# Redesigning a minibinder against a HEAT repeat protein

Our target was a HEAT repeat domain-containing protein from Caldithrix abyssi.

Target sequence: MLHSKYRRLFVSTLLLLSFFAFGFAGDKANAKWAKFSEQLVKAVKSPNTGVRASAIQHMIRYYDSLDVYAARYDLMDLFLKSDNPGMRRLSLVAMHKINSRFDMGYLQLHYPYEKDNSIKSQIAAVLHDTGRYVPRH

Starting minibinder: MMDEEDLEELLEWGLKVAGNNEKLKKIVEKIMEILKKAESDKTKLKIIEAMIDFLKAVADGKGNPEEAIKKVKKKVKSILEKAK

Co-folded model of the target and the binder:
């Protein structure tokens, strides 16, 4: 039964300990994040749409701790082939986070042919944010 | 526009998937040459999609690599014929 003051201090200390533990126990912490990354990269290939969406959401949320660069082609595939606009937008967010040269170049080529106005606007914003020319059309 | 540097990652992945298989290496390099010479963005998009499908099929270990080579050759040939 802690005062709110001690709860805030406890949370702050926990965050600092997580930071130092992550840095000092780098091999173990890196191994856990690497395993999680491998699991997420596999999960985006799942035939289950919910599993794919969850994997992409975790890639976005924990991106700074993950190495999911290998997913860039599967994310492009989901963006291109999915008939669910939510999945397409979610894939695009992850592609933006990864910021691979391939995905950004692909989005440049694709942009004039994108028929969903909301997604087309999102592509333009991603290209602008990553320093790429937005094609006219 | 997608340039040669953007395509270098795709080539690197293709060569990694091909490994020591010389037939796969030759197909990867040939498709990349065709892609670099494609004049229309629409043709480039279609060839990239065919290449990604090919590399995923080989990497997943599904089926015979020779069958994957046959399929991607047929697909790229069809894409180029329609571009004329």
């Amino acid at each position: 039964m802690l005062h709110s003051k001690y709860r805030r201090l406890f949370v702050s200390t926990l965050l600092l300990l997580s930071f130092f533990a992550f840095g000092f126990a780098g091999d173990k912490a890196n191994a856990k994040w690497a395993k999680f990354s491998e699991q997420l990269v596999k999960a985006v290939k799942s035939p289950n749409t919910g599993v794919r969406a969850s994997a992409i959401q975790h890639m976005i949320r924990y991106y700074d701790s993950l190495d999911v660069y290998a997913a860039r082609y599967d994310l492009m595939d989901l963006f291109l082939k999915s008939d669910n606009p939510g999945m397409r937008r979610l894939s695009l967010v992850a592609m933006h986070k990864i910021n691979s040269r391939f995905d950004m170049g692909y989005l440049q080529l694709h942009y004039p042919y994108e028929k969903d106005n909301s997604i087309k606007s999102q592509i333009a914003a991603v290209l602008h944010d990553t320093g790429r020319y937005v094609p006219r059309h | 526009m997608m340039d040669e540097e953007d395509l270098e990652e795709l080539l690197e992945w293709g060569l990694k998937v091909a490994g020591n298989n010389e037939k796969l290496k030759k197909i990867v390099e040939k498709i990349m040459e065709i892609l670099k010479k494609a004049e229309s963005d629409k043709t480039k998009l279609k060839i990239i999609e065919a290449m990604i499908d090919f590399l995923k099929a080989v990497a997943d270990g599904k089926g015979n690599p020779e069958e994957a080579i046959k399929k991607v050759k047929k697909k790229v040939k069809s894409i180029l014929e329609k571009a004329k």

Every structure here, and every gain, loss or tie, is a computational estimate rather than a measurement.

## Step 1: p.Met1Ser and p.Trp13Phe

We began with binder Met1, which grazed target Gln108, and Trp13 in helix 1, which lay against target Tyr73. The pair of mutations came out ahead in the prediction and became the reference, our running best. Ser1 brushed target Gln108 and Leu109, while Phe13 stayed on Tyr73. A smaller ring evidently sufficed, though such similar contacts hardly explained the gain.

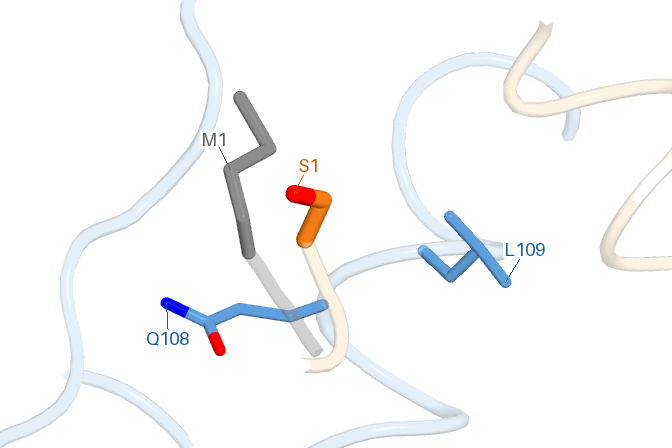
Here is p.Met1Ser by target Gln108 and Leu109, with the old side chain gray, the new one orange and target residues blue. Each close-up shows one of several predicted models, with close polar atoms joined by dashes; some don't hold up in repeat predictions, and the text doesn't count them.

## Step 2: p.Met2Ile and p.Glu49Asn

Binder Met2, in the opening loop, rested on target Phe102, Gly105, Tyr106 and Leu109; Glu49, in helix 3, met target Leu80. These mutations were predicted to weaken binding, so we kept the reference. Ile2 lost target Tyr106, whereas Asn49 hydrogen-bonded to it and left Leu80. Either exchange might have been costly.

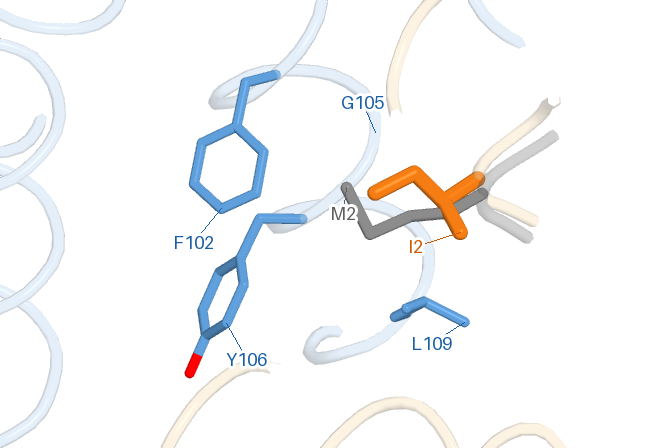
The site of p.Met2Ile is shown with target Phe102, Gly105, Tyr106 and Leu109.

## Step 3: p.Glu5Arg and p.Leu45Ile

Binder Glu5, in helix 1, formed a salt bridge with target Arg101. Leu45, in helix 3, nestled among target Tyr106, Leu109, His110 and Tyr113. The variant fell behind in the prediction. Arg5 put positive charge beside Arg101, and Ile45, branching nearer the backbone, missed Tyr106 and His110. Repulsion and poorer fit were both plausible causes.

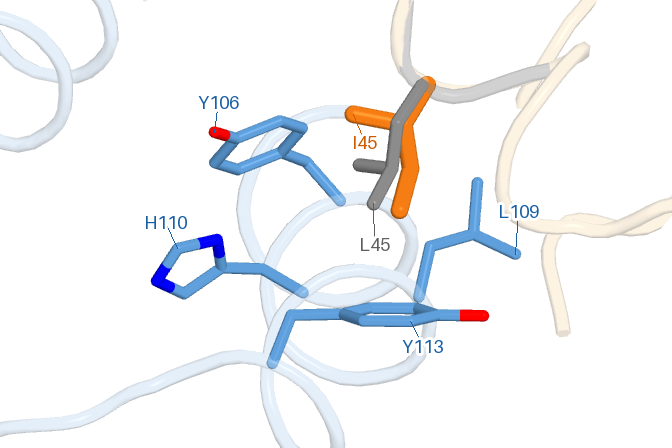
Target Tyr106, Leu109, His110 and Tyr113 surround p.Leu45Ile.

## Step 4: p.Asp3Glu, p.Lys42Ile, p.Leu45Ser and p.Lys56Arg

Binder Asp3 paired with target Arg101. Along helix 3, Lys42 touched target Tyr113, Leu45 filled its pocket, and Lys56 bridged to target Asp74 and Asp77. This set was predicted to be very harmful. Glu3, Ile42 and Arg56 kept their partners, but Ser45 offered only a hydrogen bond to target Tyr106. That made the emptied pocket the likeliest culprit.

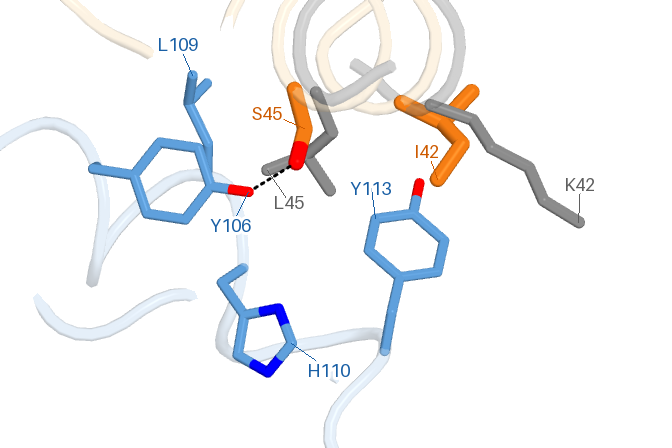
Both p.Leu45Ser and p.Lys42Ile appear near target Tyr106, Leu109, His110 and Tyr113.

## Step 5: p.Glu9Ile, p.Asp41Ile, p.Ile52Val and p.Lys56Tyr

Binder Glu9, in helix 1, made a salt bridge to target Arg72 and hydrogen bonds with Tyr69, Tyr73 and the Phe102 backbone. Binder Asp41 touched target Leu109, Ile52 sat on target Tyr73, Met76 and Phe102, and Lys56 held the target aspartates. The design landed far behind in the prediction and could not be placed reliably on the target. Removing the charges at 9 and 56 may have cost important anchors.

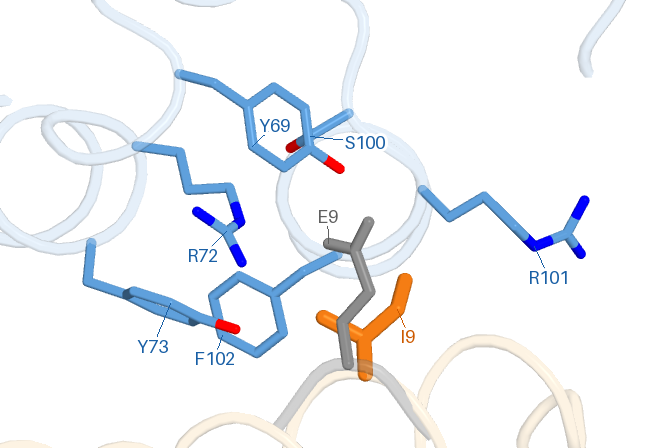
With the variant laid onto the earlier pose, p.Glu9Ile faces target Tyr69, Arg72, Tyr73 and Phe102.

## Step 6: p.Ala59Arg

Binder Ala59, in helix 3, had no lasting contact with the target. Arginine here was predicted to strengthen binding and joined the reference. It reached target Asp74, and that salt bridge apparently outweighed the nearby positive charge of target Lys45.

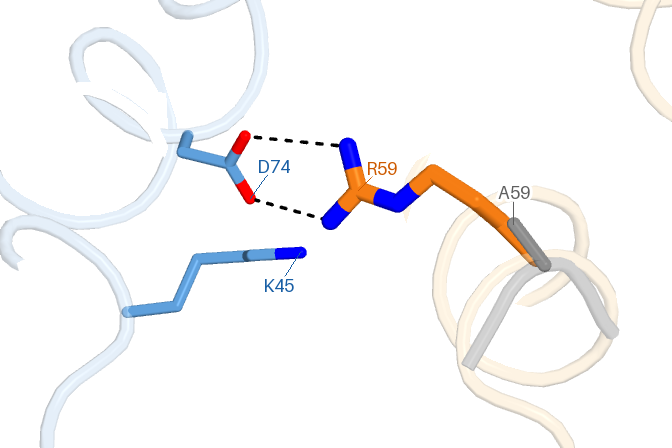
This view places p.Ala59Arg near target Lys45 and Asp74.

## Step 7: p.Met2Ile

We returned to binder Met2, still on target Phe102, Gly105, Tyr106 and Leu109. Alone, the mutation was predicted to be harmless but no improvement, so methionine stayed. Ile2 again lost only Tyr106, suggesting that this particular contact was dispensable.

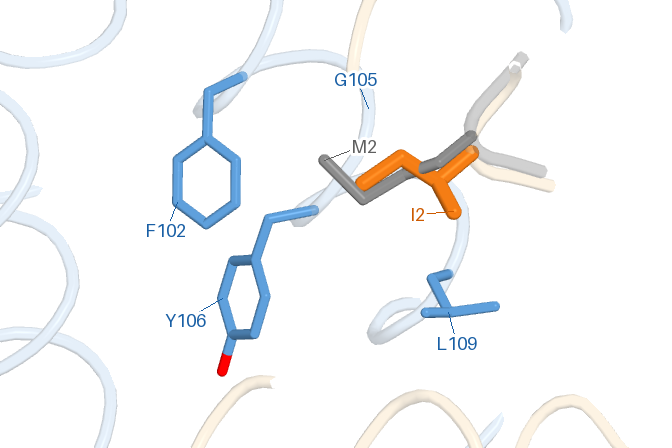
The lone p.Met2Ile is drawn with target Phe102, Gly105, Tyr106 and Leu109.

## Step 8: p.Ser1Gln, p.Glu5Leu, p.Glu9Ser and p.Asp41Ser

Binder Ser1 and Asp41 lay by target Leu109, while Glu5 and Glu9 paired with target Arg101 and Arg72. The prediction put this variant behind. Gln1 grazed target Tyr133, Ser41 skimmed Leu109 and Tyr113, and Leu5 moved onto Gly105 and Leu109. Ser9 kept only a backbone hydrogen bond with target Tyr73, and binder Asp3 lost its bridge to Arg101. The new nonpolar contacts probably could not replace the charge pairs.

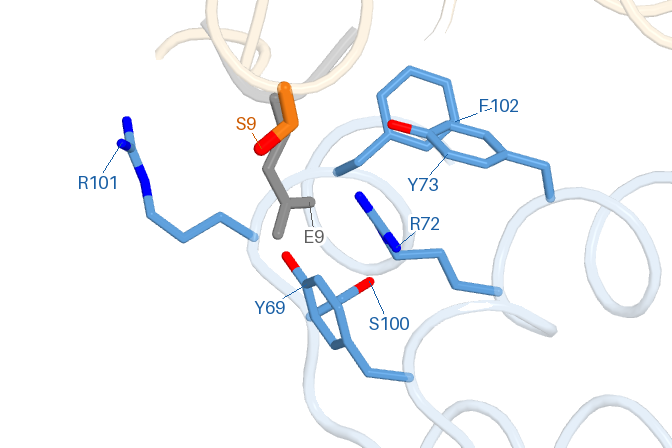
Around p.Glu9Ser are target Tyr69, Arg72, Tyr73 and Phe102.

## Step 9: p.Glu9Asp and p.Leu45Phe

Next came binder Glu9, with its polar network around target Arg72, and Leu45, in the pocket by target Tyr106. Together the mutations were predicted to weaken binding greatly. Asp9 retained the salt bridge but missed the target's Phe102 backbone. Phe45 gained target Leu80 and lost Tyr113, while binder Ile52 slipped off target Met76. A shorter acid, a bulkier ring or both may have disturbed the fit.

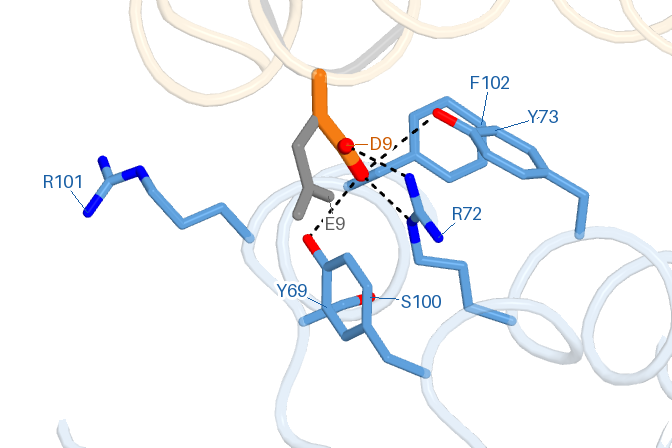
We see p.Glu9Asp beside target Tyr69, Arg72, Tyr73 and Phe102.

## Step 10: p.Asp6Thr, p.Leu10Pro, p.Leu45Val and p.Glu49Asn

In helix 1, binder Asp6 bridged to target Arg101 and Arg132, and Leu10 touched target Phe102. Binder Leu45 occupied its pocket and Glu49 met target Leu80. The combination came out far behind in the prediction, with no trustworthy binding arrangement. Proline could have broken the helix, though the lost charge at 6 and smaller side chain at 45 were also suspects.

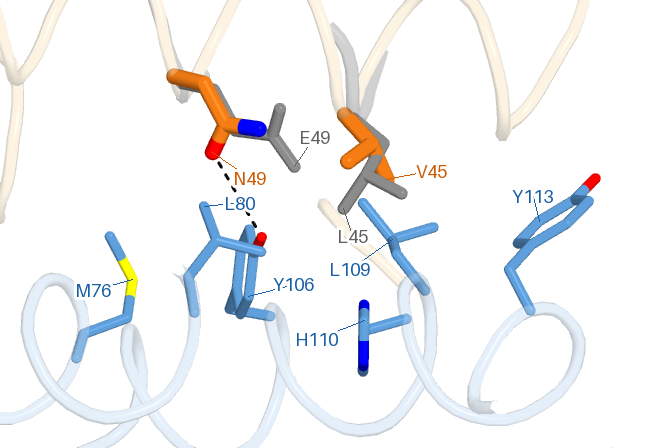
Target Leu80, Tyr106, Leu109 and Tyr113 frame p.Leu45Val and p.Glu49Asn.

## Step 11: p.Asp41Gly, p.Glu49Asn, p.Ile52Val and p.Lys56Arg

These all lay in helix 3, where binder Asp41 touched target Leu109, Glu49 met Leu80, Ile52 covered Tyr73, Met76 and Phe102, and Lys56 paired with Asp74 and Asp77. The set was predicted to be helpful and became the reference.

Gly41 only skimmed the target, and Val52 kept isoleucine's partners. Asn49 held target Leu80 while hydrogen-bonding to Tyr106. Arg56 preserved the salt bridges and also lay against target Tyr73 and Asp74. The helix may have seated more closely, but no single mutation could claim the credit; three had appeared in losing combinations.

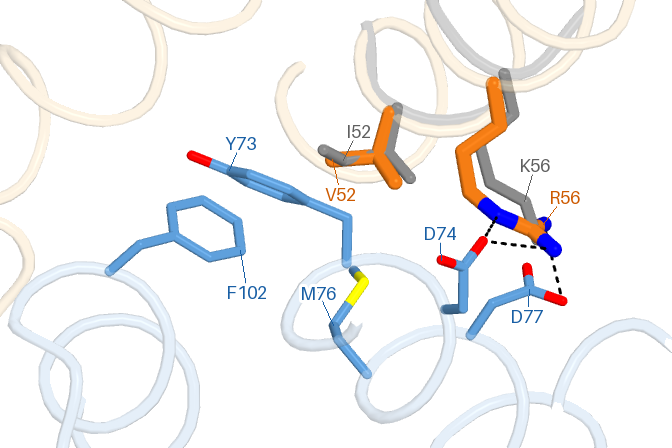
Here p.Lys56Arg and p.Ile52Val face target Tyr73, Asp74, Met76, Asp77 and Phe102.

## Step 12: p.Glu4Asp and p.Glu39Lys

Neither binder Glu4, in helix 1, nor Glu39, in a loop, engaged the target consistently. The prediction was about level, and the reference stood. The replacements also stayed clear of the target, which probably explained why even a charge reversal mattered little.

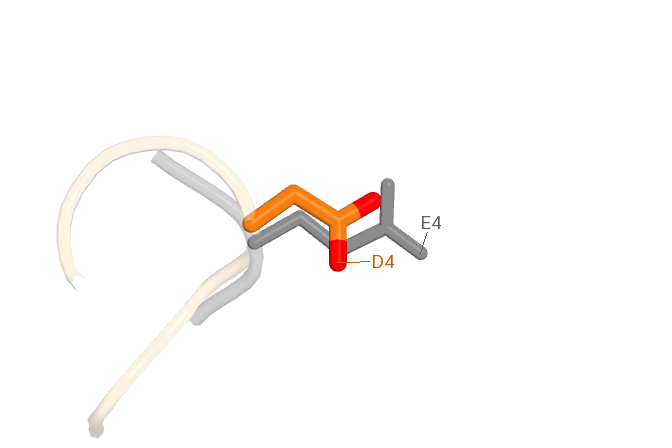
No target residue is close enough to draw beside p.Glu4Asp.

## Step 13: p.Asp53Leu and p.Asp60Lys

In helix 3, binder Asp53 paired with target Lys81 and Asp60 with target Lys45, although each also sat near a target aspartate. Replacing both was predicted to be strongly harmful. Leu53 merely grazed Lys81, Lys60 found no stable partner, and binder Arg56 left target Tyr73. The salt bridges seemed worth more than any relief from repulsion.

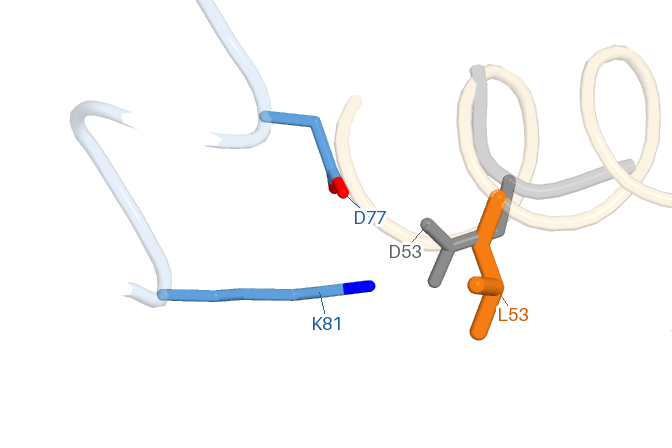
Target Asp77 and Lys81 are shown with p.Asp53Leu.

## Step 14: p.Ile48Trp

Binder Ile48, in helix 3, leaned on target Phe102 and Tyr106. Tryptophan came out behind in the prediction. It added target Met76 and Leu109, but binder Met2 lost Phe102, Gly105 and Tyr106. The large ring probably crowded out its neighbor.

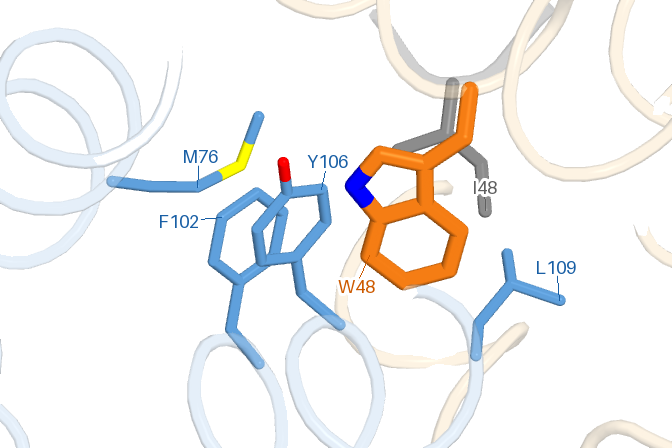
This close-up sets p.Ile48Trp among target Met76, Phe102, Tyr106 and Leu109.

## Step 15: p.Lys44Gly

Binder Lys44, in helix 3, had only a glancing contact with target Leu109. Glycine was predicted to weaken binding sharply. It made no lasting contact, and the binder shifted: its Glu5 and Asp6 no longer lay against target Arg101, nor Glu9 against Tyr69. The lost touch alone explained little; flexible glycine may have loosened the helix.

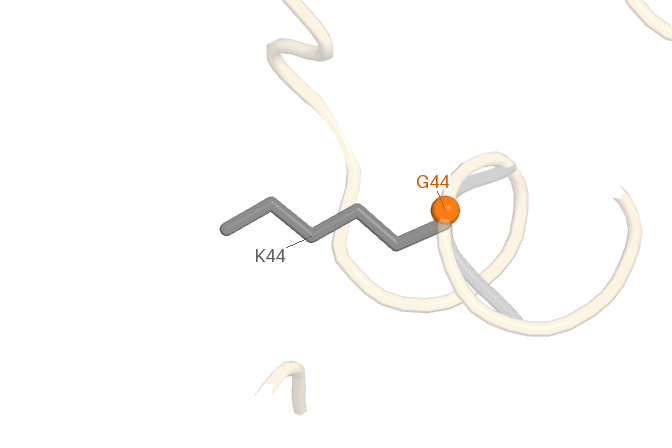
The old binder is laid onto the new pose for p.Lys44Gly, with no target residue near enough to draw.

## Step 16: p.Phe13Val

Binder Phe13 rested on target Tyr73. With valine, the design dropped far behind in the prediction and was set aside. Val13 still touched Tyr73, but binder Glu9 lost its backbone hydrogen bonds with target Tyr73 and Phe102. An aromatic ring, whether tryptophan or phenylalanine, may have held helix 1 in position.

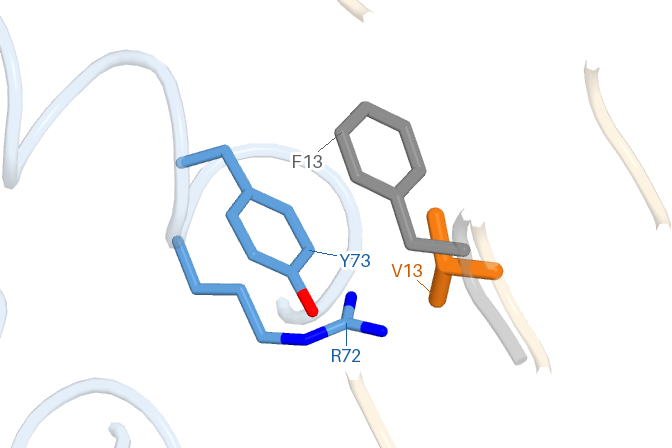
Target Arg72 and Tyr73 accompany p.Phe13Val.

## What the predictions favor

The best design came from step 11 and finished far ahead of the start, with a confidently predicted interface. It carried p.Met1Ser, p.Trp13Phe, p.Asp41Gly, p.Glu49Asn, p.Ile52Val, p.Lys56Arg and p.Ala59Arg.

Final sequence: SMDEEDLEELLEFGLKVAGNNEKLKKIVEKIMEILKKAESGKTKLKIINAMVDFLRAVRDGKGNPEEAIKKVKKKVKSILEKAK

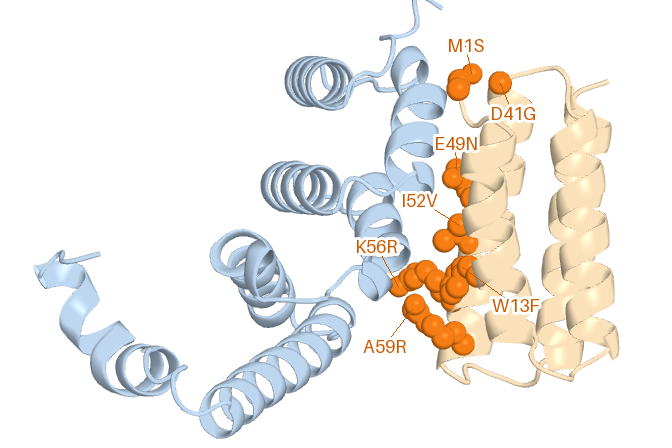
The whole complex shows the target in pale blue, the binder in pale orange and the changed side chains as orange spheres.

The predictions favored a nonpolar center of well-matched sizes: an aromatic at binder position 13 against target Tyr73, leucine at 45 among target Tyr106, Leu109, His110 and Tyr113, and moderate aliphatic side chains at 2, 10, 48 and 52 around target Phe102. Binder Asn49 added a hydrogen bond to target Tyr106.

Around that center, they favored complementary charges. Binder acids at 3, 5 and 6 faced target Arg101, and Glu9 reached target Arg72 and its neighbors. Binder arginines at 56 and 59 met the target's Asp74 and Asp77 patch, while aspartates at 53 and 60 paired with target Lys81 and Lys45.

The clearest things to avoid were tryptophan at binder position 48, glycine at 44 and valine at 13. With less certainty, since these mutations came in groups, the predictions also argued against replacing Glu9 or Leu45, stripping away paired charges, or putting proline in helix 1.